# Side-chain swaps in a nanobody against a Bacteroidota acyltransferase

The target is an acyltransferase from Bacteroidota.

Target sequence: MASFKFLFKNRARHNIGSKKFYIAWLKRFFSFPEAFKRNFRRWTLIRKGAVIDETAEIGVITLGRNAKGLFIGGNSFIGRVEVALHDEVRIGNNVCINDGCKILTGSHDITDALWRHVKSPIVIEDYAWIATNAIILPGVRVGTGAVVGAGAVVSKNVAPYEIVVGNPARPIQRKRTESLNYNPCSFLAANLAWLKG

Starting nanobody binder, numbered sequentially along the chain: QVQLVESGGGLVQAGGSLRLSCAASGSTSSIYRMGWYRQAPGKQRDFLAVIYDDGTAYYADSVKGRFTISRDNAKNTAYLQMNSLKVEDTAVYYCAARLRTRVSKDYWGQGTQVTVSS

Folding the sequences together gives this model.
Amino acid sequence: MASFKFLFKNRARHNIGSKKFYIAWLKRFFSFPEAFKRNFRRWTLIRKGAVIDETAEIGVITLGRNAKGLFIGGNSFIGRVEVALHDEVRIGNNVCINDGCKILTGSHDITDALWRHVKSPIVIEDYAWIATNAIILPGVRVGTGAVVGAGAVVSKNVAPYEIVVGNPARPIQRKRTESLNYNPCSFLAANLAWLKG
Amino acid sequence: QVQLVESGGGLVQAGGSLRLSCAASGSTSSIYRMGWYRQAPGKQRDFLAVIYDDGTAYYADSVKGRFTISRDNAKNTAYLQMNSLKVEDTAVYYCAARLRTRVSKDYWGQGTQVTVSS
């Protein structure tokens, strides 16, 4: 759910007294409990130090005591996701991260005899689609428009418009169209009640 | 605030080469990527190439092998070497930069015209 301020300011407007006017406000009324829950979760993350665009849709992000170094751009849809925020996680515009994904900025080097903790930032660029239950490992950059297949484990950078699957994730021969022009958030009923009526 | 100025555009015959430059000024220490785009009349803006602060570069399929992006971090300048130019490469070429920080917004230059004659 985008912020209440954004939804109210940008709501669909119909002639007062019309059928569409009353239907739109009925939809908004019945969607309010979910809108409140999502805005409260969003506010909690921002209070912990996250920077979240007002248009972003935030599900349940599981992380530690603070969210410093978490950045989420416009029109991005984040489902039920775990974030290990040992280093920065930067999420661009129009990104979709499906449920069950894990974004892990900390690990251990398998060759280190002392098993010391290592950390590295993760960047998920515009229009990237991280499908259900995917795992993004430390230091990975998921390029513009790239797709990470469901359940994939990504240990290397993904090129723009590339599609990777499996564990370890590998490119397939198919590439994504470069003509991406969609808003991942546009399918949520609560947003539709405000923005379309 | 970052300002971008493109240069190096002009008229060239098909098969020729041009090198575009994009000089960044202002608060440039946080630029993590720079990219090149183009827009032909009546068409949408197309992605061409992007280069990151670690030197990693990616290209659109339409220009791979002909165009090379590079970056001079000391001068805060990105370059686009365009070889084997075709008439269909005629467009306004734009530079874009994105900062590492909390803002998910690109900064854009004003563009430079490239015209390829047959």
């Amino acid at each position: 759910m985008a912020s209440f301020k954004f939804l109210f300011k940008n709501r669909a407007r119909h002639n007062i007294g019309s059928k569409k006017f009353y239907i739109a406000w009925l939809k908004r009324f019945f969607s309010f409990p979910e809108a409140f829950k999502r805005n409260f979760r969003r506010w909690t993350l921002i209070r912990k130090g996250a920077v979240i665009d007002e248009t972003a849709e935030i599900g349940v992000i599981t992380l530690g005591r603070n969210a410093k170094g978490l950045f989420i751009g416009g029109n991005s849809f984040i489902g039920r996701v775990e974030v290990a925020l040992h280093d920065e996680v930067r999420i661009g515009n129009n990104v979709c991260i499906n449920d069950g994904c894990k974004i892990l900025t900390g690990s251990h080097d398998i060759t280190d005899a002392l098993w010391r903790h290592v950390k590295s930032p993760i960047v998920i660029e515009d229009y990237a689609w991280i499908a259900t239950n995917a795992i993004i490992l430390p230091g990975v950059r998921v390029g513009t428009g790239a797709v990470v297949g469901a359940g994939a484990v990504v240990s290397k950078n993904v090129a723009p418009y590339e599609i990777v699957v499996g564990n370890p994730a590998r490119p397939i021969q198919r590439k994504r169209t470069e003509s991406l022009n969609y808003n991942p958030c546009s399918f949520l009923a609560a947003n539709l009640a405000w923005l379309k009526g | 605030q970052v300002q971008l100025v493109e240069s190096g555009g002009g008229l060239v015959q098909a098969g020729g080469s041009l090198r575009l430059s994009c000089a960044a000024s202002g608060s440039t220490s946080s630029i993590y990527r720079m990219g090149w785009y183009r827009q032909a009349p009546g068409k949408q803006r197309d992605f061409l190439a992007v280069i990151y602060d670690d030197g990693t570069a990616y290209y659109a399929d339409s220009v791979k092998g002909r165009f090379t992006i590079s970056r001079d971090n000391a001068k805060n300048t990105a370059y686009l070497q365009m070889n084997s130019l075709k008439v269909e490469d005629t467009a306004v070429y734009y530079c874009a930069a994105r900062l590492r920080t909390r803002v998910s917004k690109d900064y854009w230059g004003q563009g430079t015209q490239v015209t390829v004659s047959s």

All structures and binding effects described here are computed, not measured.

## Y52E + R98D

The binder is modified through Y52E + R98D, and its predicted affinity falls sharply. In the starting design, which serves as the template, Tyr52 in CDR2 hydrogen-bonds to target Glu125 and lies against both it and Arg141, while binder Arg98 in CDR3 forms a salt bridge with target Asp126. The mutant cannot be placed reliably on the target. Both swaps plausibly set an acid against an acid, but their effects cannot be separated.

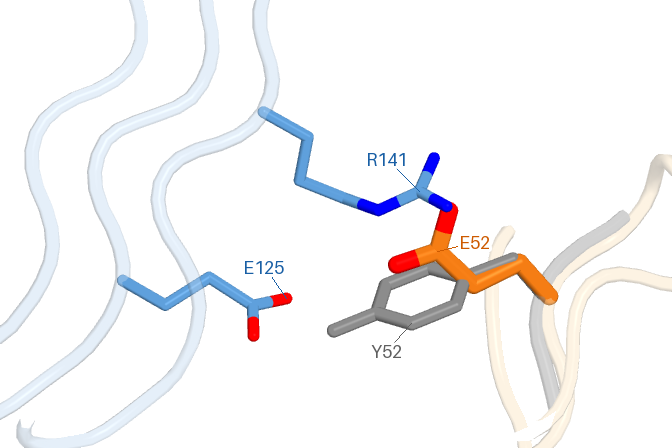
Y52E near target Glu125 and Arg141, with the mutant laid onto the template's pose (old side chain gray, new one orange, target residues blue). Here and below, any dashes link polar atoms that lie close in one sampled model; the description keeps to bonds found in a majority of the models.

## Y32N

For Y32N, the prediction is reduced binding. Binder Tyr32 in CDR1 rests on target Val123, whereas asparagine only grazes target Glu125. A short polar side chain probably cannot cover the nonpolar valine as the ring does.

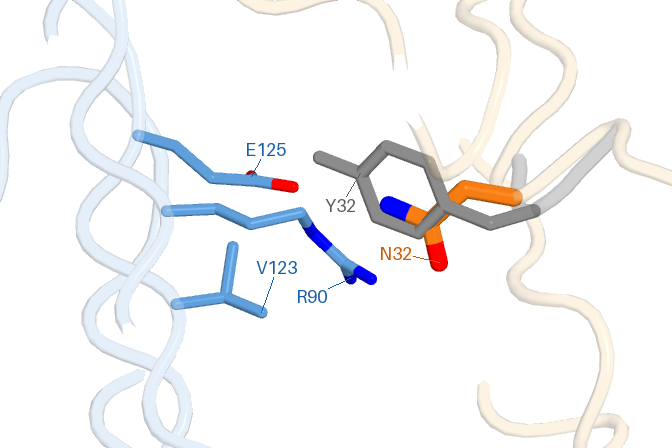
Y32N with target Arg90, Val123 and Glu125.

## Y52S

The predicted outcome of Y52S is a large loss of affinity. The template's tyrosine contacts with target Glu125 and Arg141 give way to a complex with no dependable arrangement. Serine retains a hydroxyl, but probably lacks the reach and surface to replace the ring.

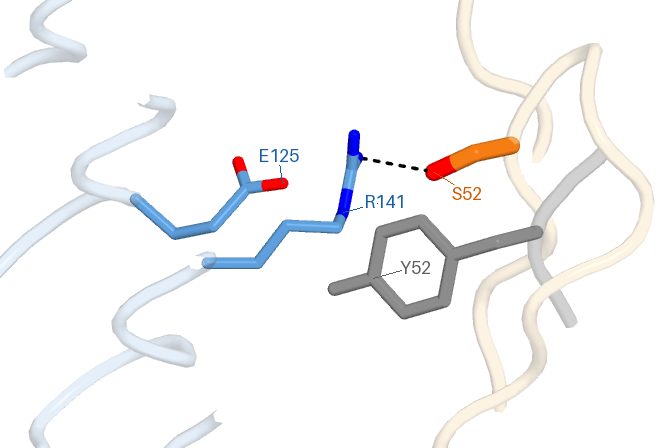
Y52S with target Glu125 and Arg141.

## Y52D

In the presence of Y52D, modelled binding is greatly diminished, and no credible binding mode emerges. Aspartate removes the ring that spans target Glu125 and Arg141. It could in principle pair with the arginine, but lost packing and repulsion from the glutamate may outweigh that attraction.

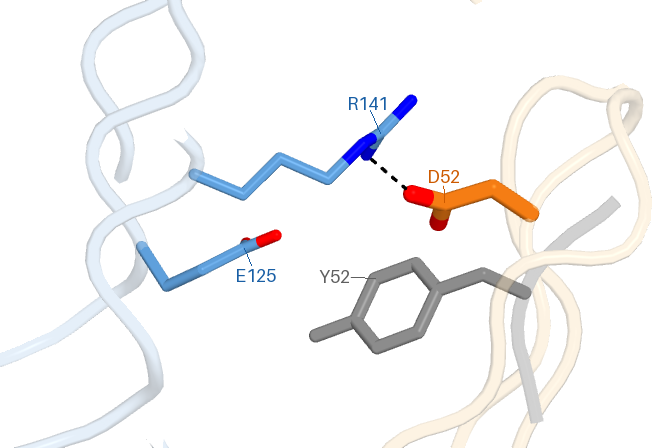
Y52D with target Glu125 and Arg141.

## Y52A

The binder carrying Y52A is predicted to underperform the template. Alanine loses the contacts with target Glu125 and only brushes Arg141. Elsewhere, binder Tyr58 trades target Ala159 for Arg141, and binder Arg33 stops packing against target Glu125. Binder Tyr32 gains contact with target Arg90, and binder Arg100 pairs with target Glu88. The loss is milder than with serine or aspartate, suggesting that this site tolerates a small nonpolar group better than a small polar one.

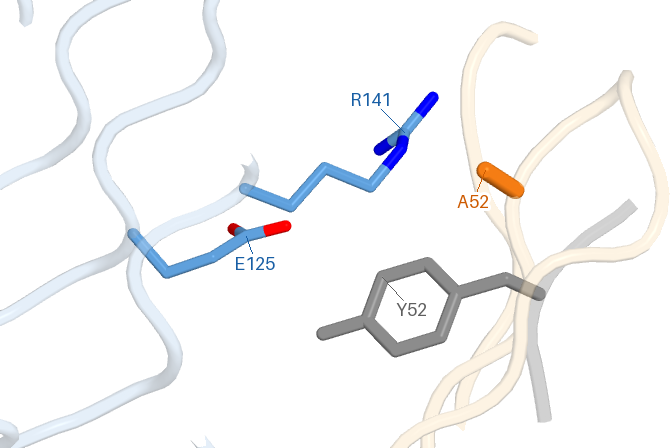
Y52A with target Glu125 and Arg141.

## D54A

Relative to the template, D54A weakens the predicted association. Binder Asp54 in CDR2 forms a salt bridge with target Arg141, while alanine makes no lasting contact. Binder Tyr32 also loses its hold on target Val123. Negative charge at position 54 therefore seems useful.

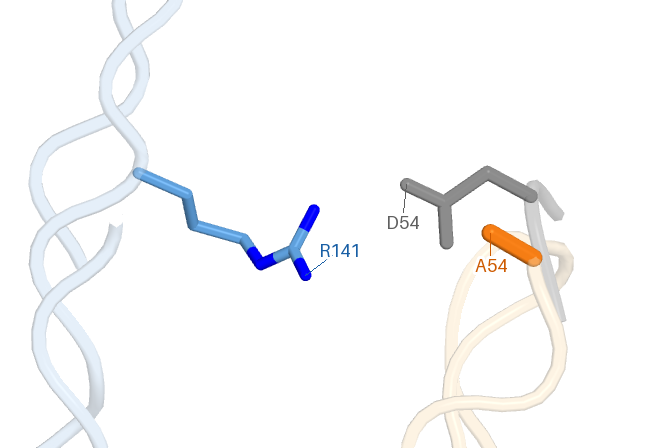
D54A with target Arg141.

## Y32F + R33G

With the binder altered by Y32F + R33G, computed affinity drops steeply. Template Tyr32 covers target Val123, and template Arg33 lies along target Glu125 in a salt bridge, but the mutant's placement is uncertain. Losing the entire charged side chain is a likelier cause than losing the tyrosine hydroxyl, although neither swap is tested alone.

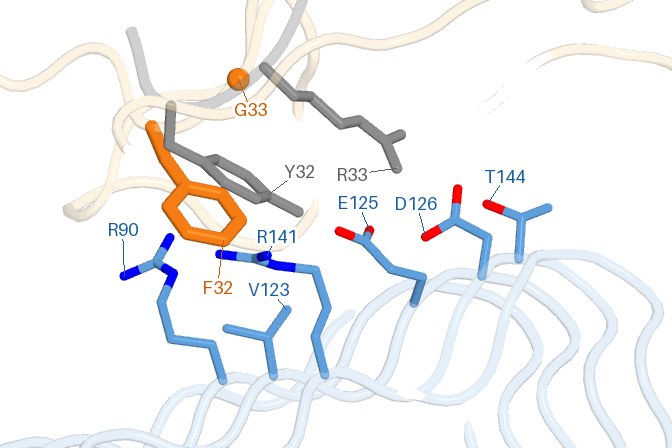
Y32F + R33G with target Arg90, Val123, Glu125, Asp126, Arg141 and Thr144.

## T56W + R100Y

The prediction for T56W + R100Y is weaker binding. Binder Thr56 and Arg100 make only glancing contact with target Arg141 and Arg90, respectively. The new tryptophan sits against target Arg141 and Ala159, and the new tyrosine meets target Arg90 through packing and a backbone hydrogen bond. However, binder framework residue Phe47 leaves target Tyr161. The added bulk may disturb the wider fit despite these local gains.

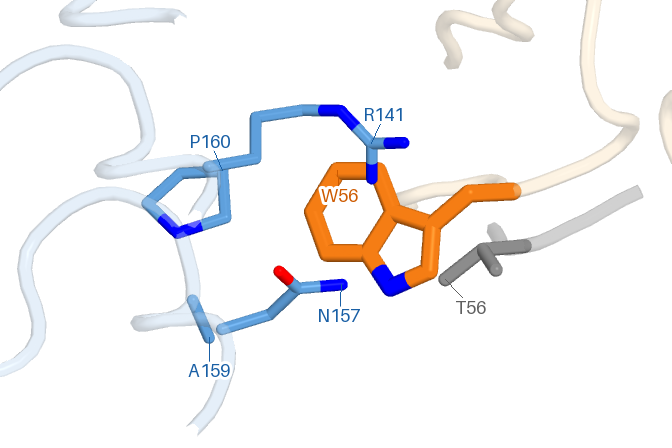
T56W with target Arg141, Asn157, Ala159 and Pro160.

## Y52F + R98Y

The expected outcome of Y52F + R98Y is a severe loss of affinity, with no trustworthy model of the complex. Phenylalanine keeps the ring at binder position 52 but cannot hydrogen-bond to target Glu125, and tyrosine at 98 cannot form the salt bridge with target Asp126. Either loss, or both, may be responsible.

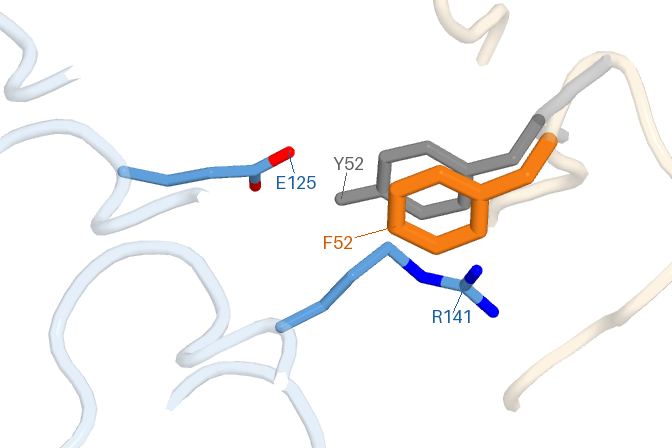
Y52F with target Glu125 and Arg141.

## T101Q

With T101Q present, predicted binding appears essentially unaffected. Threonine and glutamine both skim target Arg90, and a new contact between binder Ser104 and target Gly73 brings no evident benefit. The starting design remains the template.

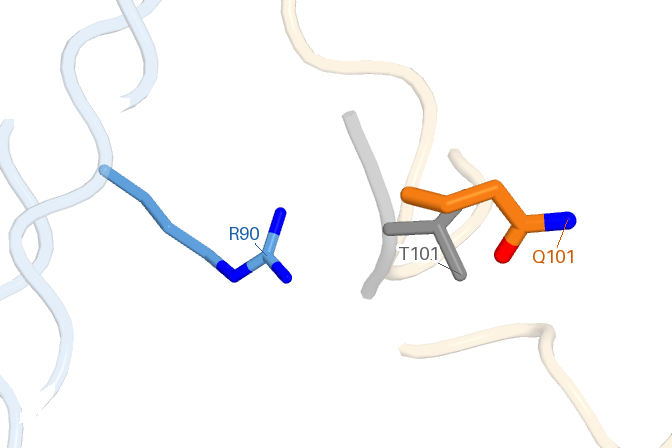
T101Q with target Arg90.

## R33K + T56D

The mutant carrying R33K + T56D outperforms the template in predicted binding. Binder Lys33 preserves the salt bridge with target Glu125, though without arginine's packing. Binder Asp56 turns threonine's marginal contact with target Arg141 into a salt bridge. That added charge pair is a plausible source of the gain, but neither swap is isolated. Both are carried forward in the new template.

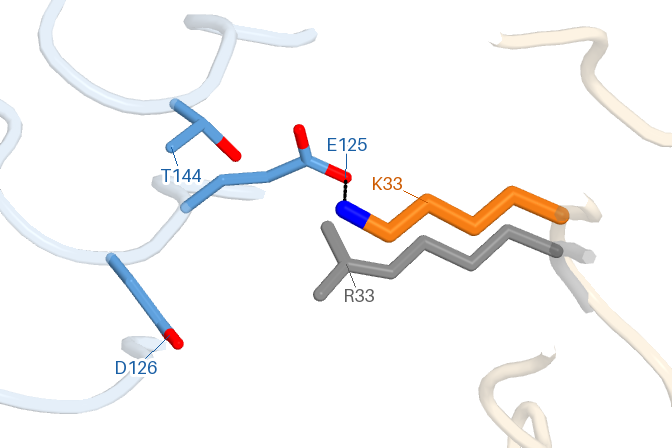
R33K with target Glu125, Asp126 and Thr144.

## Y52I + R100N

Relative to the template, Y52I + R100N leaves the computed association about the same. Isoleucine stays against target Arg141 but gives up Glu125, and asparagine loses the backbone hydrogen bond that template Arg100 now makes to target Arg90. Meanwhile, binder Tyr32 and Phe47 gain contacts with target Glu125 and Glu178, respectively, and binder Tyr58 hydrogen-bonds to target Arg141. These contacts and isoleucine's nonpolar bulk may offset the losses. Neither swap is kept.

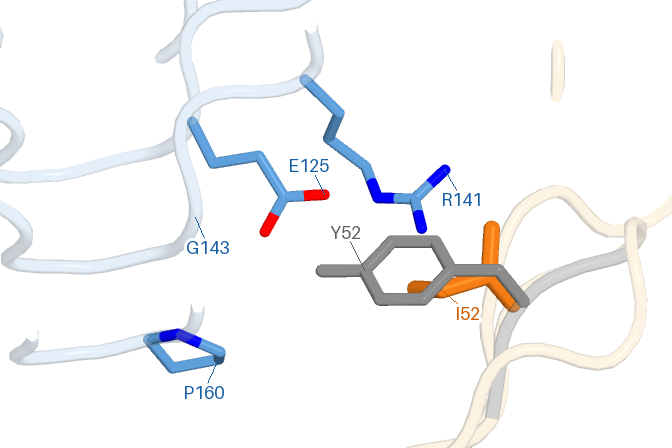
Y52I with target Glu125, Arg141, Gly143 and Pro160.

## Y52K + S104N

Modifying the binder through Y52K + S104N lowers its predicted affinity drastically. Template Tyr52 engages target Glu125 and Arg141, and template Ser104 makes a backbone hydrogen bond to target Asn93, but the mutant has no well-defined bound position. Lysine may be repelled by target Arg141, although the asparagine could also contribute.

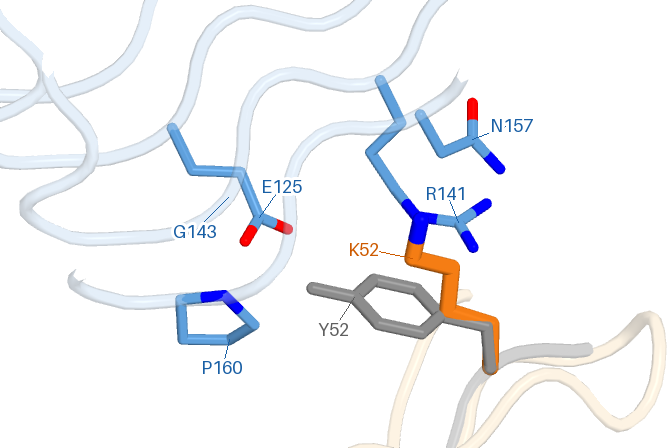
Y52K, laid onto the template's pose, with target Glu125, Arg141, Gly143, Asn157 and Pro160.

## Y32W + Y52M

For Y32W + Y52M, the computed result is reduced binding. Tryptophan keeps the contact with target Val123 and adds Arg90, while methionine retains target Arg141 but loses Glu125. Binder Val103 settles against target Val51 and Asp53, and binder Ser104 hydrogen-bonds to that aspartate. These additions apparently do not make up for replacing the tyrosines.

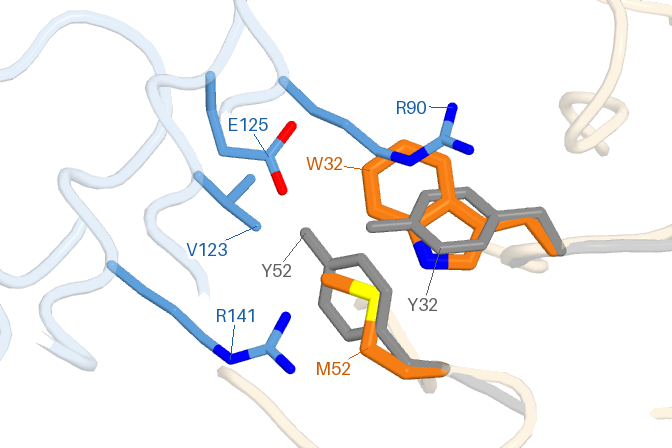
Y32W + Y52M with target Arg90, Val123, Glu125 and Arg141, the template laid onto the mutant's pose.

## Y52K + T101S

The predicted outcome of Y52K + T101S is a large loss of affinity, and the mutant finds no reliable orientation. Template Thr101 only grazes target Arg90, whereas template Tyr52 is closely engaged with target Glu125 and Arg141. The similar result for both Lys52 mutants casts suspicion on the lysine, though it is never tested alone.

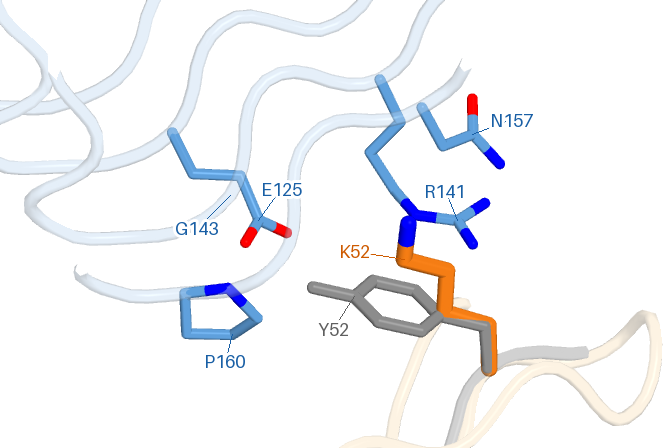
Y52K, laid onto the template's pose, with target Glu125, Arg141, Gly143, Asn157 and Pro160.

## R102P

In the presence of R102P, modelled binding is enhanced. Binder Arg102 scarcely reaches target Arg90 and proline has no persistent target contact, so the contacts do not explain the gain. Proline may stiffen CDR3 in a useful shape, or removing a positive charge near target Arg90 may help. This mutant becomes the template.

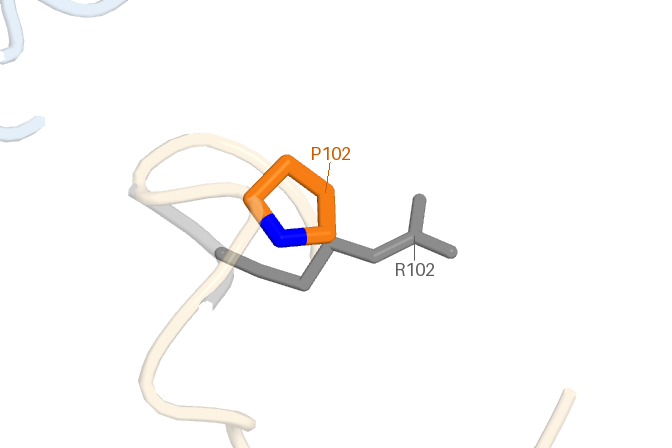
R102P, with no target residue close enough to be drawn.

## Y32W

The binder carrying Y32W is expected to bind less well than the template. Tryptophan still covers target Val123 and also meets Glu125, so no lost contact accounts for the decline. Taken with Y32N, the result suggests that tyrosine's size or hydroxyl suits this site.

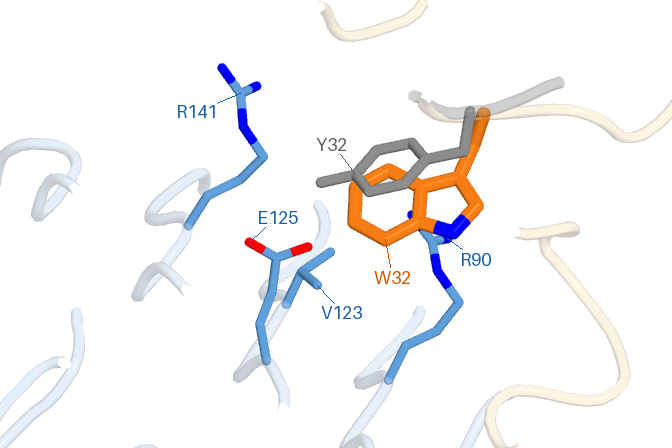
Y32W with target Arg90, Val123, Glu125 and Arg141.

## S104Q

Relative to the template, S104Q strengthens the predicted association. Glutamine keeps the backbone hydrogen bond to target Asn93 and also lies across target Gly73 and Gly92, where the absence of side chains probably leaves room for its greater length. Binder Tyr32 gains a hydrogen bond to target Glu125, binder Thr101 gains a backbone hydrogen bond to target Arg90, and binder Pro102 meets target Val51. Binder Val103 releases target Phe71 and Arg90, consistent with a shift of CDR3. The swap is kept.

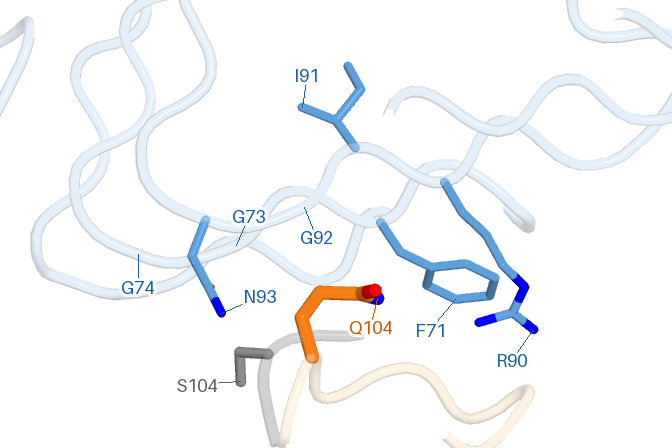
S104Q with target Phe71, Gly73, Gly74, Arg90, Ile91, Gly92 and Asn93.

## R33K + T56D + R102P + S104Q

The best design combines R33K + T56D + R102P + S104Q. It is predicted to bind far better than the starting nanobody, and its interface is modelled with confidence.

Final sequence: QVQLVESGGGLVQAGGSLRLSCAASGSTSSIYKMGWYRQAPGKQRDFLAVIYDDGDAYYADSVKGRFTISRDNAKNTAYLQMNSLKVEDTAVYYCAARLRTPVQKDYWGQGTQVTVSS

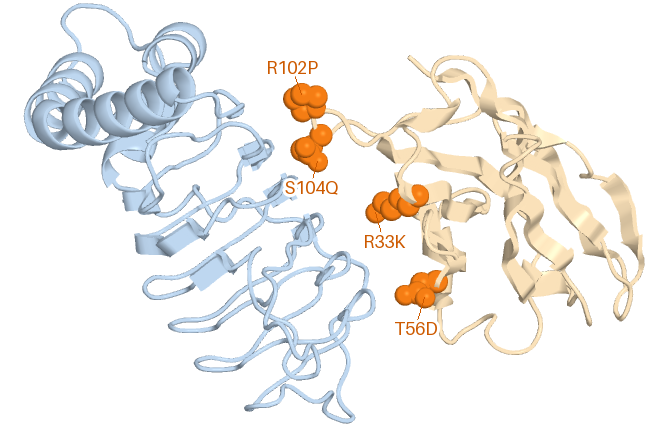
The whole final complex, with the target pale blue, the binder pale orange and the side chains from R33K + T56D + R102P + S104Q as orange spheres.

The predictions favor a binder that complements the charges of target Glu125, Asp126 and Arg141. Basic side chains at binder positions 33 and 98 pair with the acids, and aspartates at 54 and 56 pair with the arginine. Binder Tyr52 spans target Glu125 and Arg141, offering a hydrogen bond and a broad, uncharged surface. No replacement improves on it, and only isoleucine, paired with R100N, keeps pace.

Around this core, the predictions favor tyrosine at binder position 32 against target Val123, proline at 102 in CDR3, and glutamine at 104 over the target's glycines. The final model also places binder Phe47 against target Tyr161, binder Tyr58 against target Ala159 and Pro160, and binder Asp61 in a salt bridge with target Lys175, although no swap tests these positions.

The predictions disfavor small or charged residues at binder position 52, asparagine or tryptophan at 32, and removal of the acid at 54. Mutants lacking the positive charge at 33 or 98 also fare poorly, as does the one with aromatics at 56 and 100, although that evidence comes from paired swaps. Bulk that merely adds contacts is no dependable route to better predicted binding against this target.